Interviewer: The starting design is a 67-residue minibinder against a DUF1993 domain-containing protein from Kaistia. How does it sit?

Target: MADFYSISVPVLIRYLRQLDGLLVRVADFAAARGVSEADLLALSLSTDMFDLRRQVLIAAGFSIRALRPIAPALAAVPNAEAATIVELHARIAERIDALSRLEPGDINGKEAVRVIETAGEAEFETDALTFLTQYALPNFFFHFMTAFAILRQASVLIGKADFDGFHAYPPGFRFV

Starting binder: GDDEDDAMERFRAAGRRYLERRLEKGKNPETTRATLDKLDNAKSLASVKDVMWEFQQALDLDPFDLF

A model of the two together, with the target as the first chain:
């Protein structure tokens, strides 16, 4: 049956892999259209929002921050910085590797551990299960989907399969 | 243009509120004051975003909450 490990670590790893896949699509689009990867990484949904590069880094950061309060081994994962798609791939791979070294015993049984977190101007306290399910995972997906939306707005042809890896569509299918 | 200048000032204002609240709570006061100075002197939207990004990364803080 589901336990704290199984609803957290494999979920984060899956979607980090999907996020990494989006970067492959950015590189392919840049090559196919003859546009700069740096220009694509600088795109944002609004002028007052962070760009694609930073959205990817923020999402990747949440994958570690989601479990760091209960998994001391994650304290050694440094803040991510990256300027290029190659570097972004490396930052994601490092996070997948760190999460992959966690075992069920590192996570299970810690559902009720108290977590104090600062969210903008607010400070809140909750248990680790609520922190994961109601704060960290939603913020991970918020920034993932912001990156996804930037790419869709730029006409990169990605869909739900590129998001979740569960959807499948016939070759040549596109959303309208 | 005027739209980029408006976005710059909105981002600057949000960043200033964030940094001022940290000072009120006594959090990293020397670094926070230095960042406020950099923020107030930034001349472009890109520079304003860089100032806030660098502050948050250096202190391992959650992403800036403007978005």

Designer: Every structure and outcome here is a computed prediction, with no laboratory measurement behind it. On binder helix 3, Trp53 lies against the target's Phe50, Arg54, Leu57 and Ile58, while binder Asp50 pairs with that arginine. Helix 1 makes salt bridges to target Asp48 and Glu121, and the binder's acidic tail loop meets target Arg65 and Arg68.

Interviewer: Is the L61E/P63V/D65S variant worth synthesizing for tighter binding?

Designer: Probably not; predicted binding looks unchanged. In the tail, Glu61 rests on target Thr118, where leucine grazed target Arg65. Val63 gives up proline's packing on target Ile58 and only brushes target Thr118 and Gly120, while Ser65 gains a faint contact with target His143. Gains and losses may cancel. The start remains the working design.

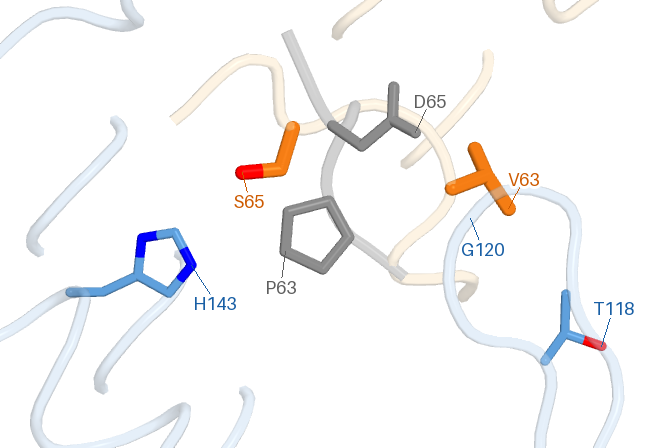
P63V and D65S near target Thr118, Gly120 and His143, with the old binder laid onto the new pose, old side chains gray, new ones orange and target residues blue. In every panel, a dashed line is a polar contact in that particular model; the text goes by what most predictions agree on, which may be fewer bonds.

Interviewer: What does K49E/F64Y/L66M do to affinity?

Designer: It sharply reduces predicted affinity. Binder Lys49, on helix 3, hydrogen-bonds to the backbone of target Thr47 and Met49. It and the tail's Leu66 touch target Asp48, and binder Phe64 grazes target Phe50. The variant cannot be placed reliably, so its contacts are unknown. Glutamate might repel target Asp48, but no single change can be blamed.

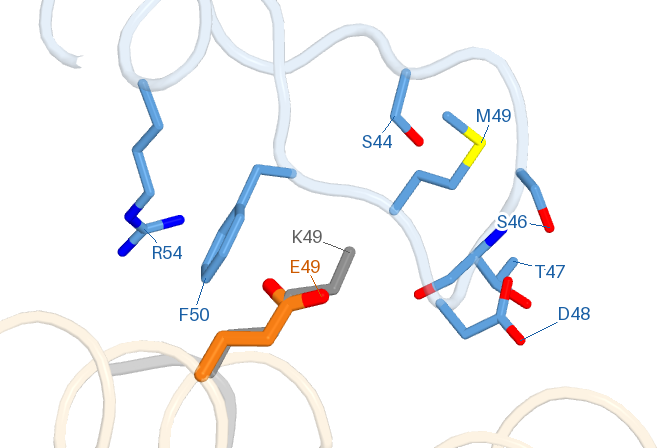
K49E beside target Ser44, Ser46, Thr47, Asp48, Met49, Phe50 and Arg54.

Interviewer: How does K49M look for binding?

Designer: Promising: predicted binding improves. The lysine's hydrogen bonds give way to methionine packing across the target's Asp48, Met49 and Phe50, suggesting that this patch suits a flexible, nonpolar chain. The pose shifts, and helix 1 loses contacts with target Thr47 and Asp48, including binder Arg10's salt bridge. K49M enters the working design.

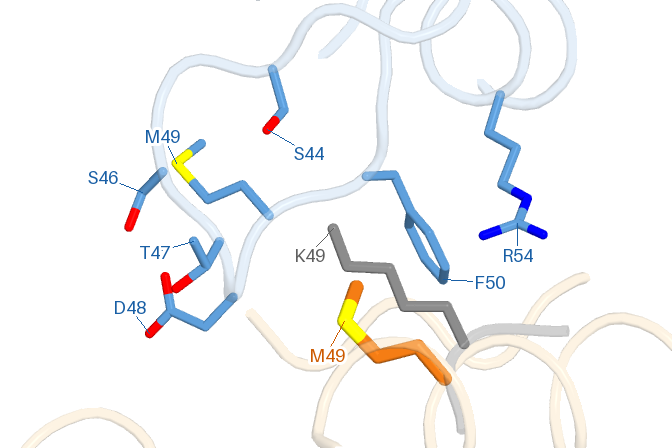
K49M among target residues including Thr47, Asp48, Met49 and Phe50.

Interviewer: Is R21K likely to gain or lose affinity?

Designer: Likely neither; affinity is expected to hold. Arg21, on binder helix 1, leans on target Glu121 and hydrogen-bonds to its backbone. The shorter lysine makes no lasting contact, so those interactions seem to contribute little. Arginine stays.

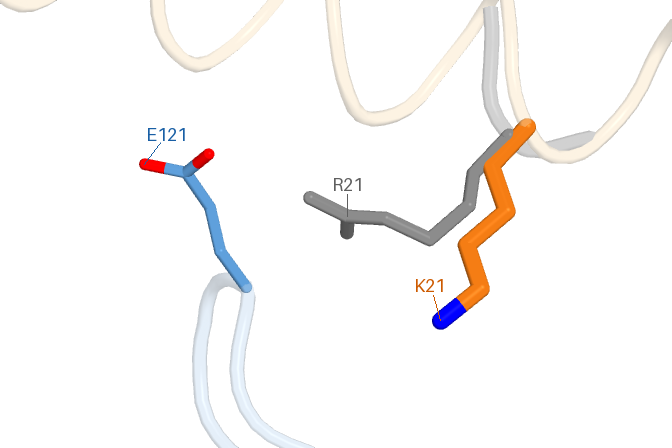
R21K with target Glu121.

Interviewer: Could F67L give the binder a tighter hold?

Designer: No, the modelled hold stays similar. The binder's last residue, Phe67, only skims target Asp48 in this pose. Leucine sits more fully against it, to no evident benefit, so phenylalanine remains.

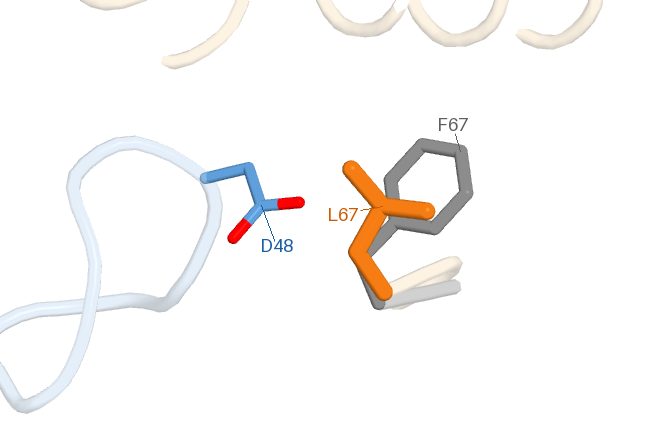
F67L with target Asp48.

Interviewer: Would A14I be worth making for stronger binding?

Designer: No, it is predicted to bind worse. Both side chains touch target Glu121 from helix 1. Elsewhere, binder Gln57 and Leu66 gain contacts, while binder Leu45 leaves target Thr47. The bulkier, branched isoleucine may alter how the helices sit, though the contacts give no clear cause.

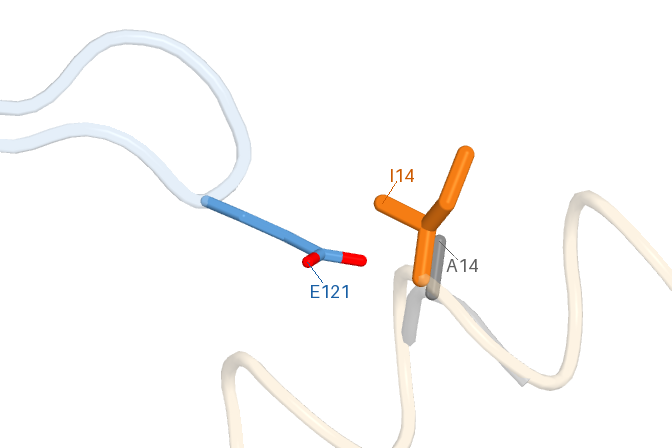
A14I with target Glu121.

Interviewer: What happens to affinity with D50Y?

Designer: It falls steeply in the prediction. Binder Asp50 forms a salt bridge from helix 3 to target Arg54, which tyrosine hardly reaches. A large neutral ring apparently cannot replace that charge pair, so aspartate stays.

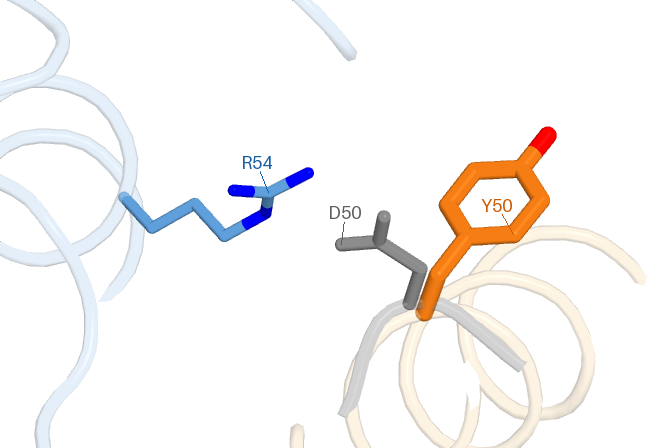
D50Y with target Arg54.

Interviewer: How does binding look with M49Q/Q57F/D60E?

Designer: Poor; modelled binding deteriorates. Binder Gln49 keeps target Phe50 but loses target Asp48 and Met49. In the tail, Glu60 loses aspartate's contact with target Pro78 and its hydrogen bond to the backbone of target Asn79. On helix 3, Phe57 extends glutamine's contact with target Glu81 to Asn79 and Ala80. The losses may outweigh that broader packing, and none of these changes is kept.

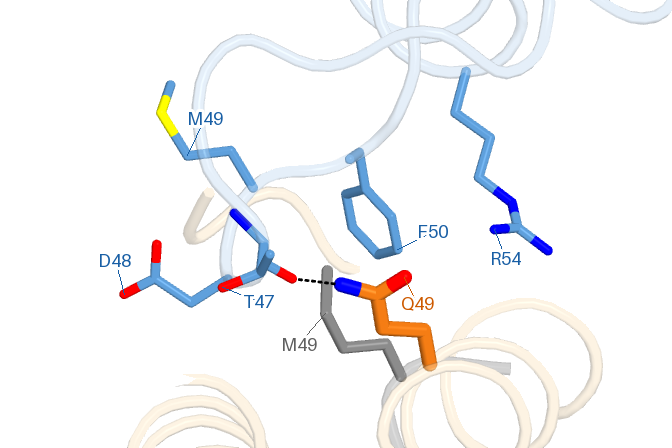
M49Q with target Thr47, Asp48, Met49, Phe50 and Arg54.

Interviewer: Would you expect L45A to gain or lose affinity?

Designer: Neither; predicted affinity holds. Leu45, on binder helix 3, covers target Thr47 and Asp48. Alanine retains only the aspartate, which binder Ala7 now touches too. A large side chain seems dispensable here, but the working design keeps leucine.

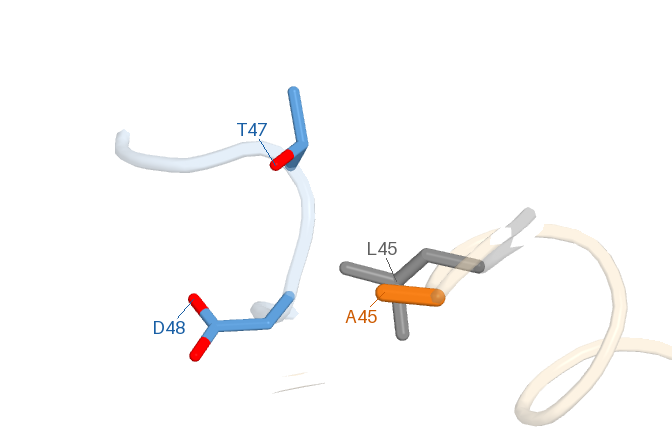
L45A with target Thr47 and Asp48.

Interviewer: Could M49L tighten the binder's hold?

Designer: No, the prediction is a looser hold. Like glutamine, leucine keeps only target Phe50, and the return of binder Arg10's salt bridge to target Asp48 does not compensate. Being nonpolar is apparently insufficient: methionine's long, unbranched shape probably matters as well.

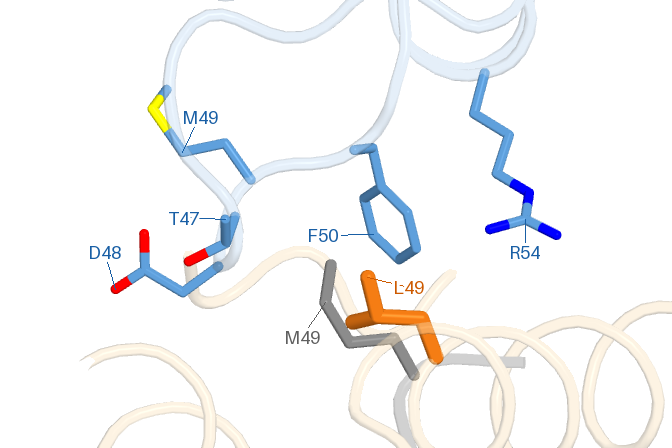
M49L with target Thr47, Asp48, Met49, Phe50 and Arg54.

Interviewer: Is Q57M worth synthesizing if I want tighter binding?

Designer: Yes, likely worth it, since predicted binding improves. Binder Gln57 rests only on target Glu81, whereas methionine lies along the target loop at Asn79, Ala80 and Glu81. That wider coverage plausibly helps. Phenylalanine reaches the same residues, but its accompanying changes obscure its effect. Q57M is carried forward.

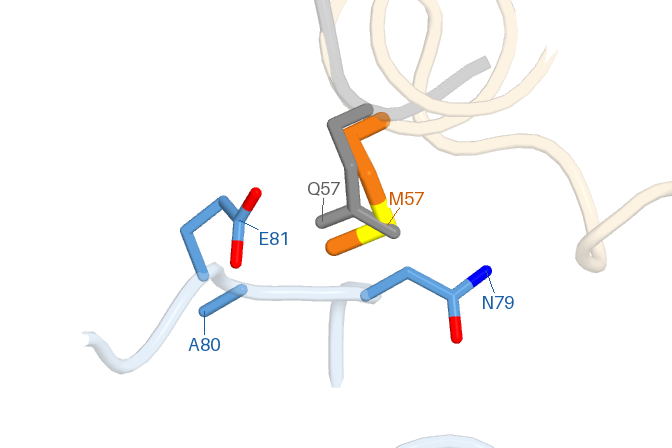
Q57M with target Asn79, Ala80 and Glu81.

Interviewer: What does R17M/L45H/F67R do to affinity?

Designer: It greatly reduces computed affinity. On helix 1, Met17 loses arginine's salt bridge to target Glu121. Binder His45 trades packing for a hydrogen bond to the backbone of target Thr47, and binder Arg67 loses phenylalanine's contact with target Asp48. The pose shifts, bringing new polar contacts but stripping some packing from binder Met49 and Met57. Any of these losses could contribute, and the variant is dropped.

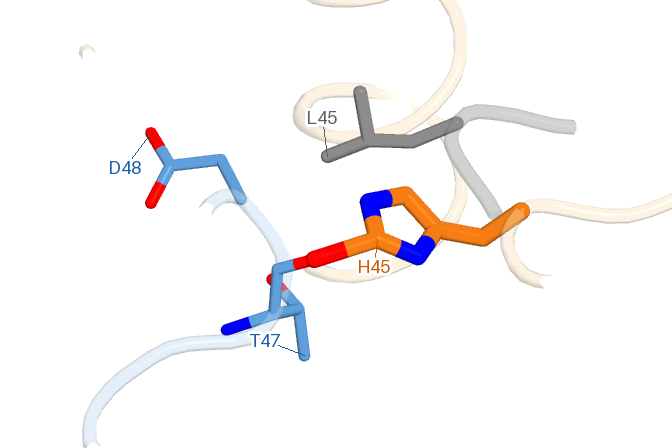
L45H with target Thr47 and Asp48.

Interviewer: How does P63A look?

Designer: Poor; predicted binding weakens. The tail's Pro63 sits against target Ile58, while alanine finds no stable partner. Binder Phe64 also leaves target Gly120, and binder Asp65 loses a hydrogen bond to target His143. Proline's ring may both pack and shape the tail. Valine is tolerated in the earlier combination, perhaps through its greater bulk or its companion changes.

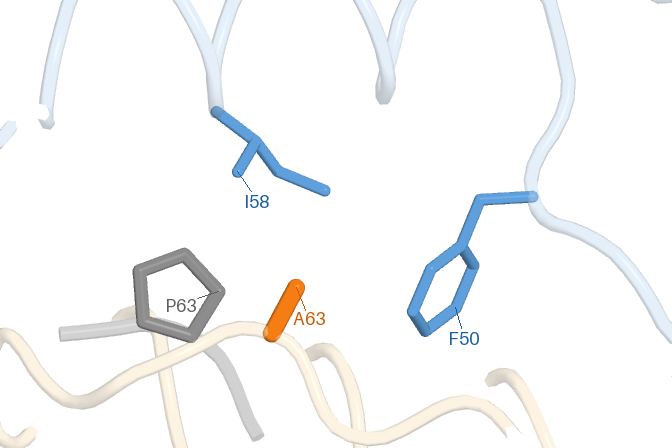
P63A with target Phe50 and Ile58.

Interviewer: Is D2E/F11W/D62P likely to gain or lose affinity?

Designer: Likely to gain, by the prediction. On helix 1, where Phe11 has no lasting contact, Trp11 lies against target Phe50 and hydrogen-bonds to the backbone of target Asp48; tryptophan's ring has an NH that phenylalanine lacks. In the tail, Pro62 still touches target Arg65. It gives up aspartate's salt bridges to target Arg65 and Arg68, but removes a negative charge near target Glu117. Binder residue 2 stays off the interface. The credit cannot be divided, and all three changes join the working design.

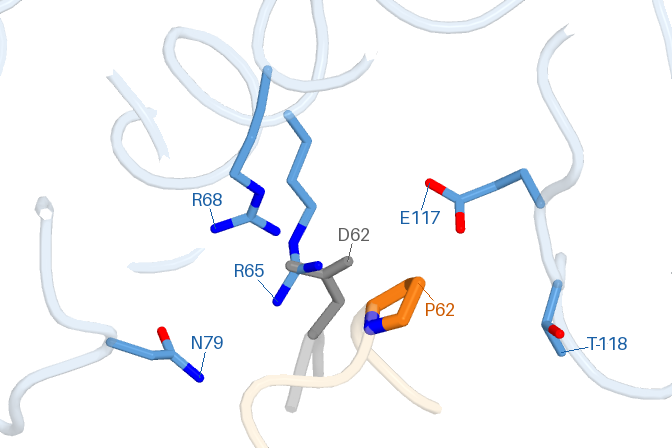
D62P with target Arg65, Arg68, Asn79, Glu117 and Thr118.

Interviewer: Could E54D give a tighter hold?

Designer: Yes, the modelled hold is tighter. Glu54, on binder helix 3, has no persistent contact, and aspartate sits near the like charge of target Glu81, normally a drawback. Target Asn79 gains a hydrogen bond from the backbone of binder Gln56, but other contacts disappear. The contacts do not really explain this gain. E54D is kept.

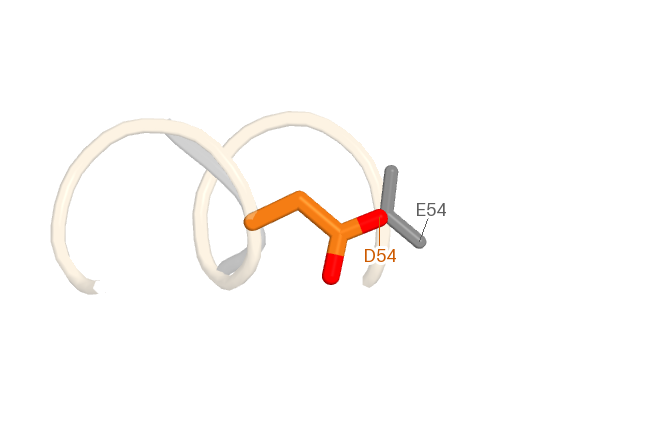
E54D, with no target residue close enough to be drawn.

Interviewer: Does A14T/Y18W/P62R merit synthesis for tighter binding?

Designer: No, it is expected to bind worse. On helix 1, Thr14 meets target Glu121 more fully than alanine, while Trp18, like tyrosine, just skims target Thr118 and Gly120. Binder Arg62 keeps contact with target Arg65 and adds a hydrogen bond to target Tyr135. However, binder Asp60 loses its salt bridge and backbone hydrogen bond to that target arginine. The added positive charge may disturb the tail, though its effect is not isolated.

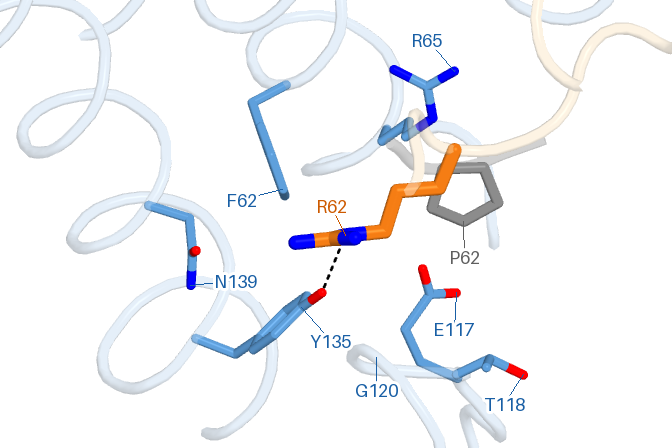
P62R among target residues including Phe62, Arg65, Glu117 and Tyr135.

Interviewer: What effect does F67Y have on affinity?

Designer: It leaves predicted affinity about where it is. Either ring rests on target Asp48 from the end of the tail, and the added hydroxyl finds no evident partner. Phenylalanine stays.

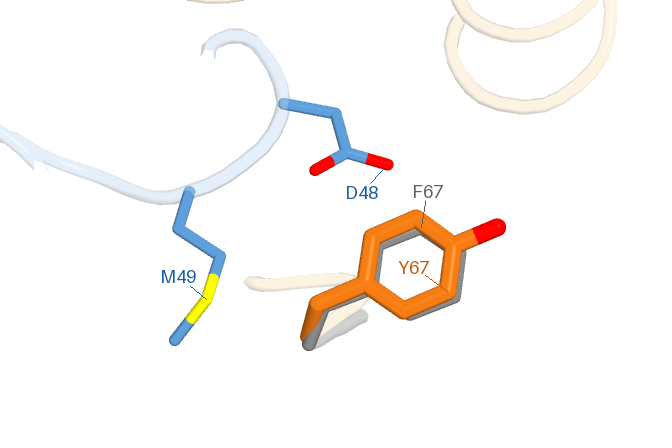
F67Y with target Asp48 and Met49.

Interviewer: How does V48A look for binding?

Designer: Poor; computed binding declines. Neither side chain makes a lasting target contact from helix 3, yet binder Trp11 loses its hydrogen bond to the backbone of target Asp48. Valine may support the internal packing that positions helix 1, and it is retained.

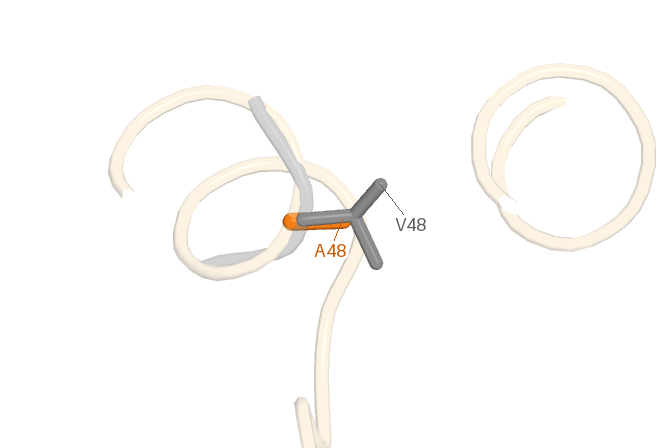
V48A, with no target residue near enough to be shown.

Interviewer: Which design comes out best overall?

Designer: The one carrying D2E/F11W/K49M/E54D/Q57M/D62P. It is predicted to bind far better than the start, with a confidently modelled interface.

Final binder: GEDEDDAMERWRAAGRRYLERRLEKGKNPETTRATLDKLDNAKSLASVMDVMWDFQMALDLPPFDLF

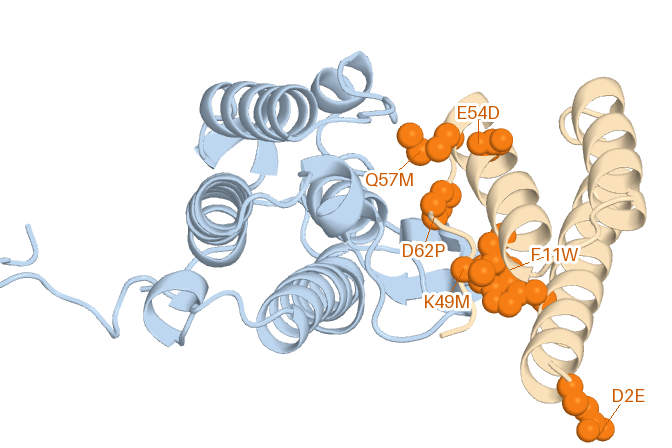
The whole final complex, with the target pale blue, the binder pale orange and side chains that differ from the start as orange spheres.

Interviewer: What does this target want from a binder?

Designer: The predictions favor flexible, nonpolar methionines on either side of binder Trp53, which is central but never varied. Binder Met49 covers target Asp48 through Phe50, and binder Met57 covers target Asn79 through Glu81. They also favor aspartate at binder position 50, facing target Arg54. In the tail, Asp60 pairs with target Arg65 and Arg68, and Pro63 fits against target Ile58 and Phe62. Binder Trp11 and Pro62 are supported only in combination, and Asp54 without a clear reason. Binder Arg17's salt bridge to target Glu121 may be worth preserving.

Binder positions 21, 45 and 67 tolerate the single changes tried. The predictions argue against leucine at 49, tyrosine at 50, isoleucine at 14 and alanine at 63, and against shrinking binder Val48, which appears to support the interface from behind.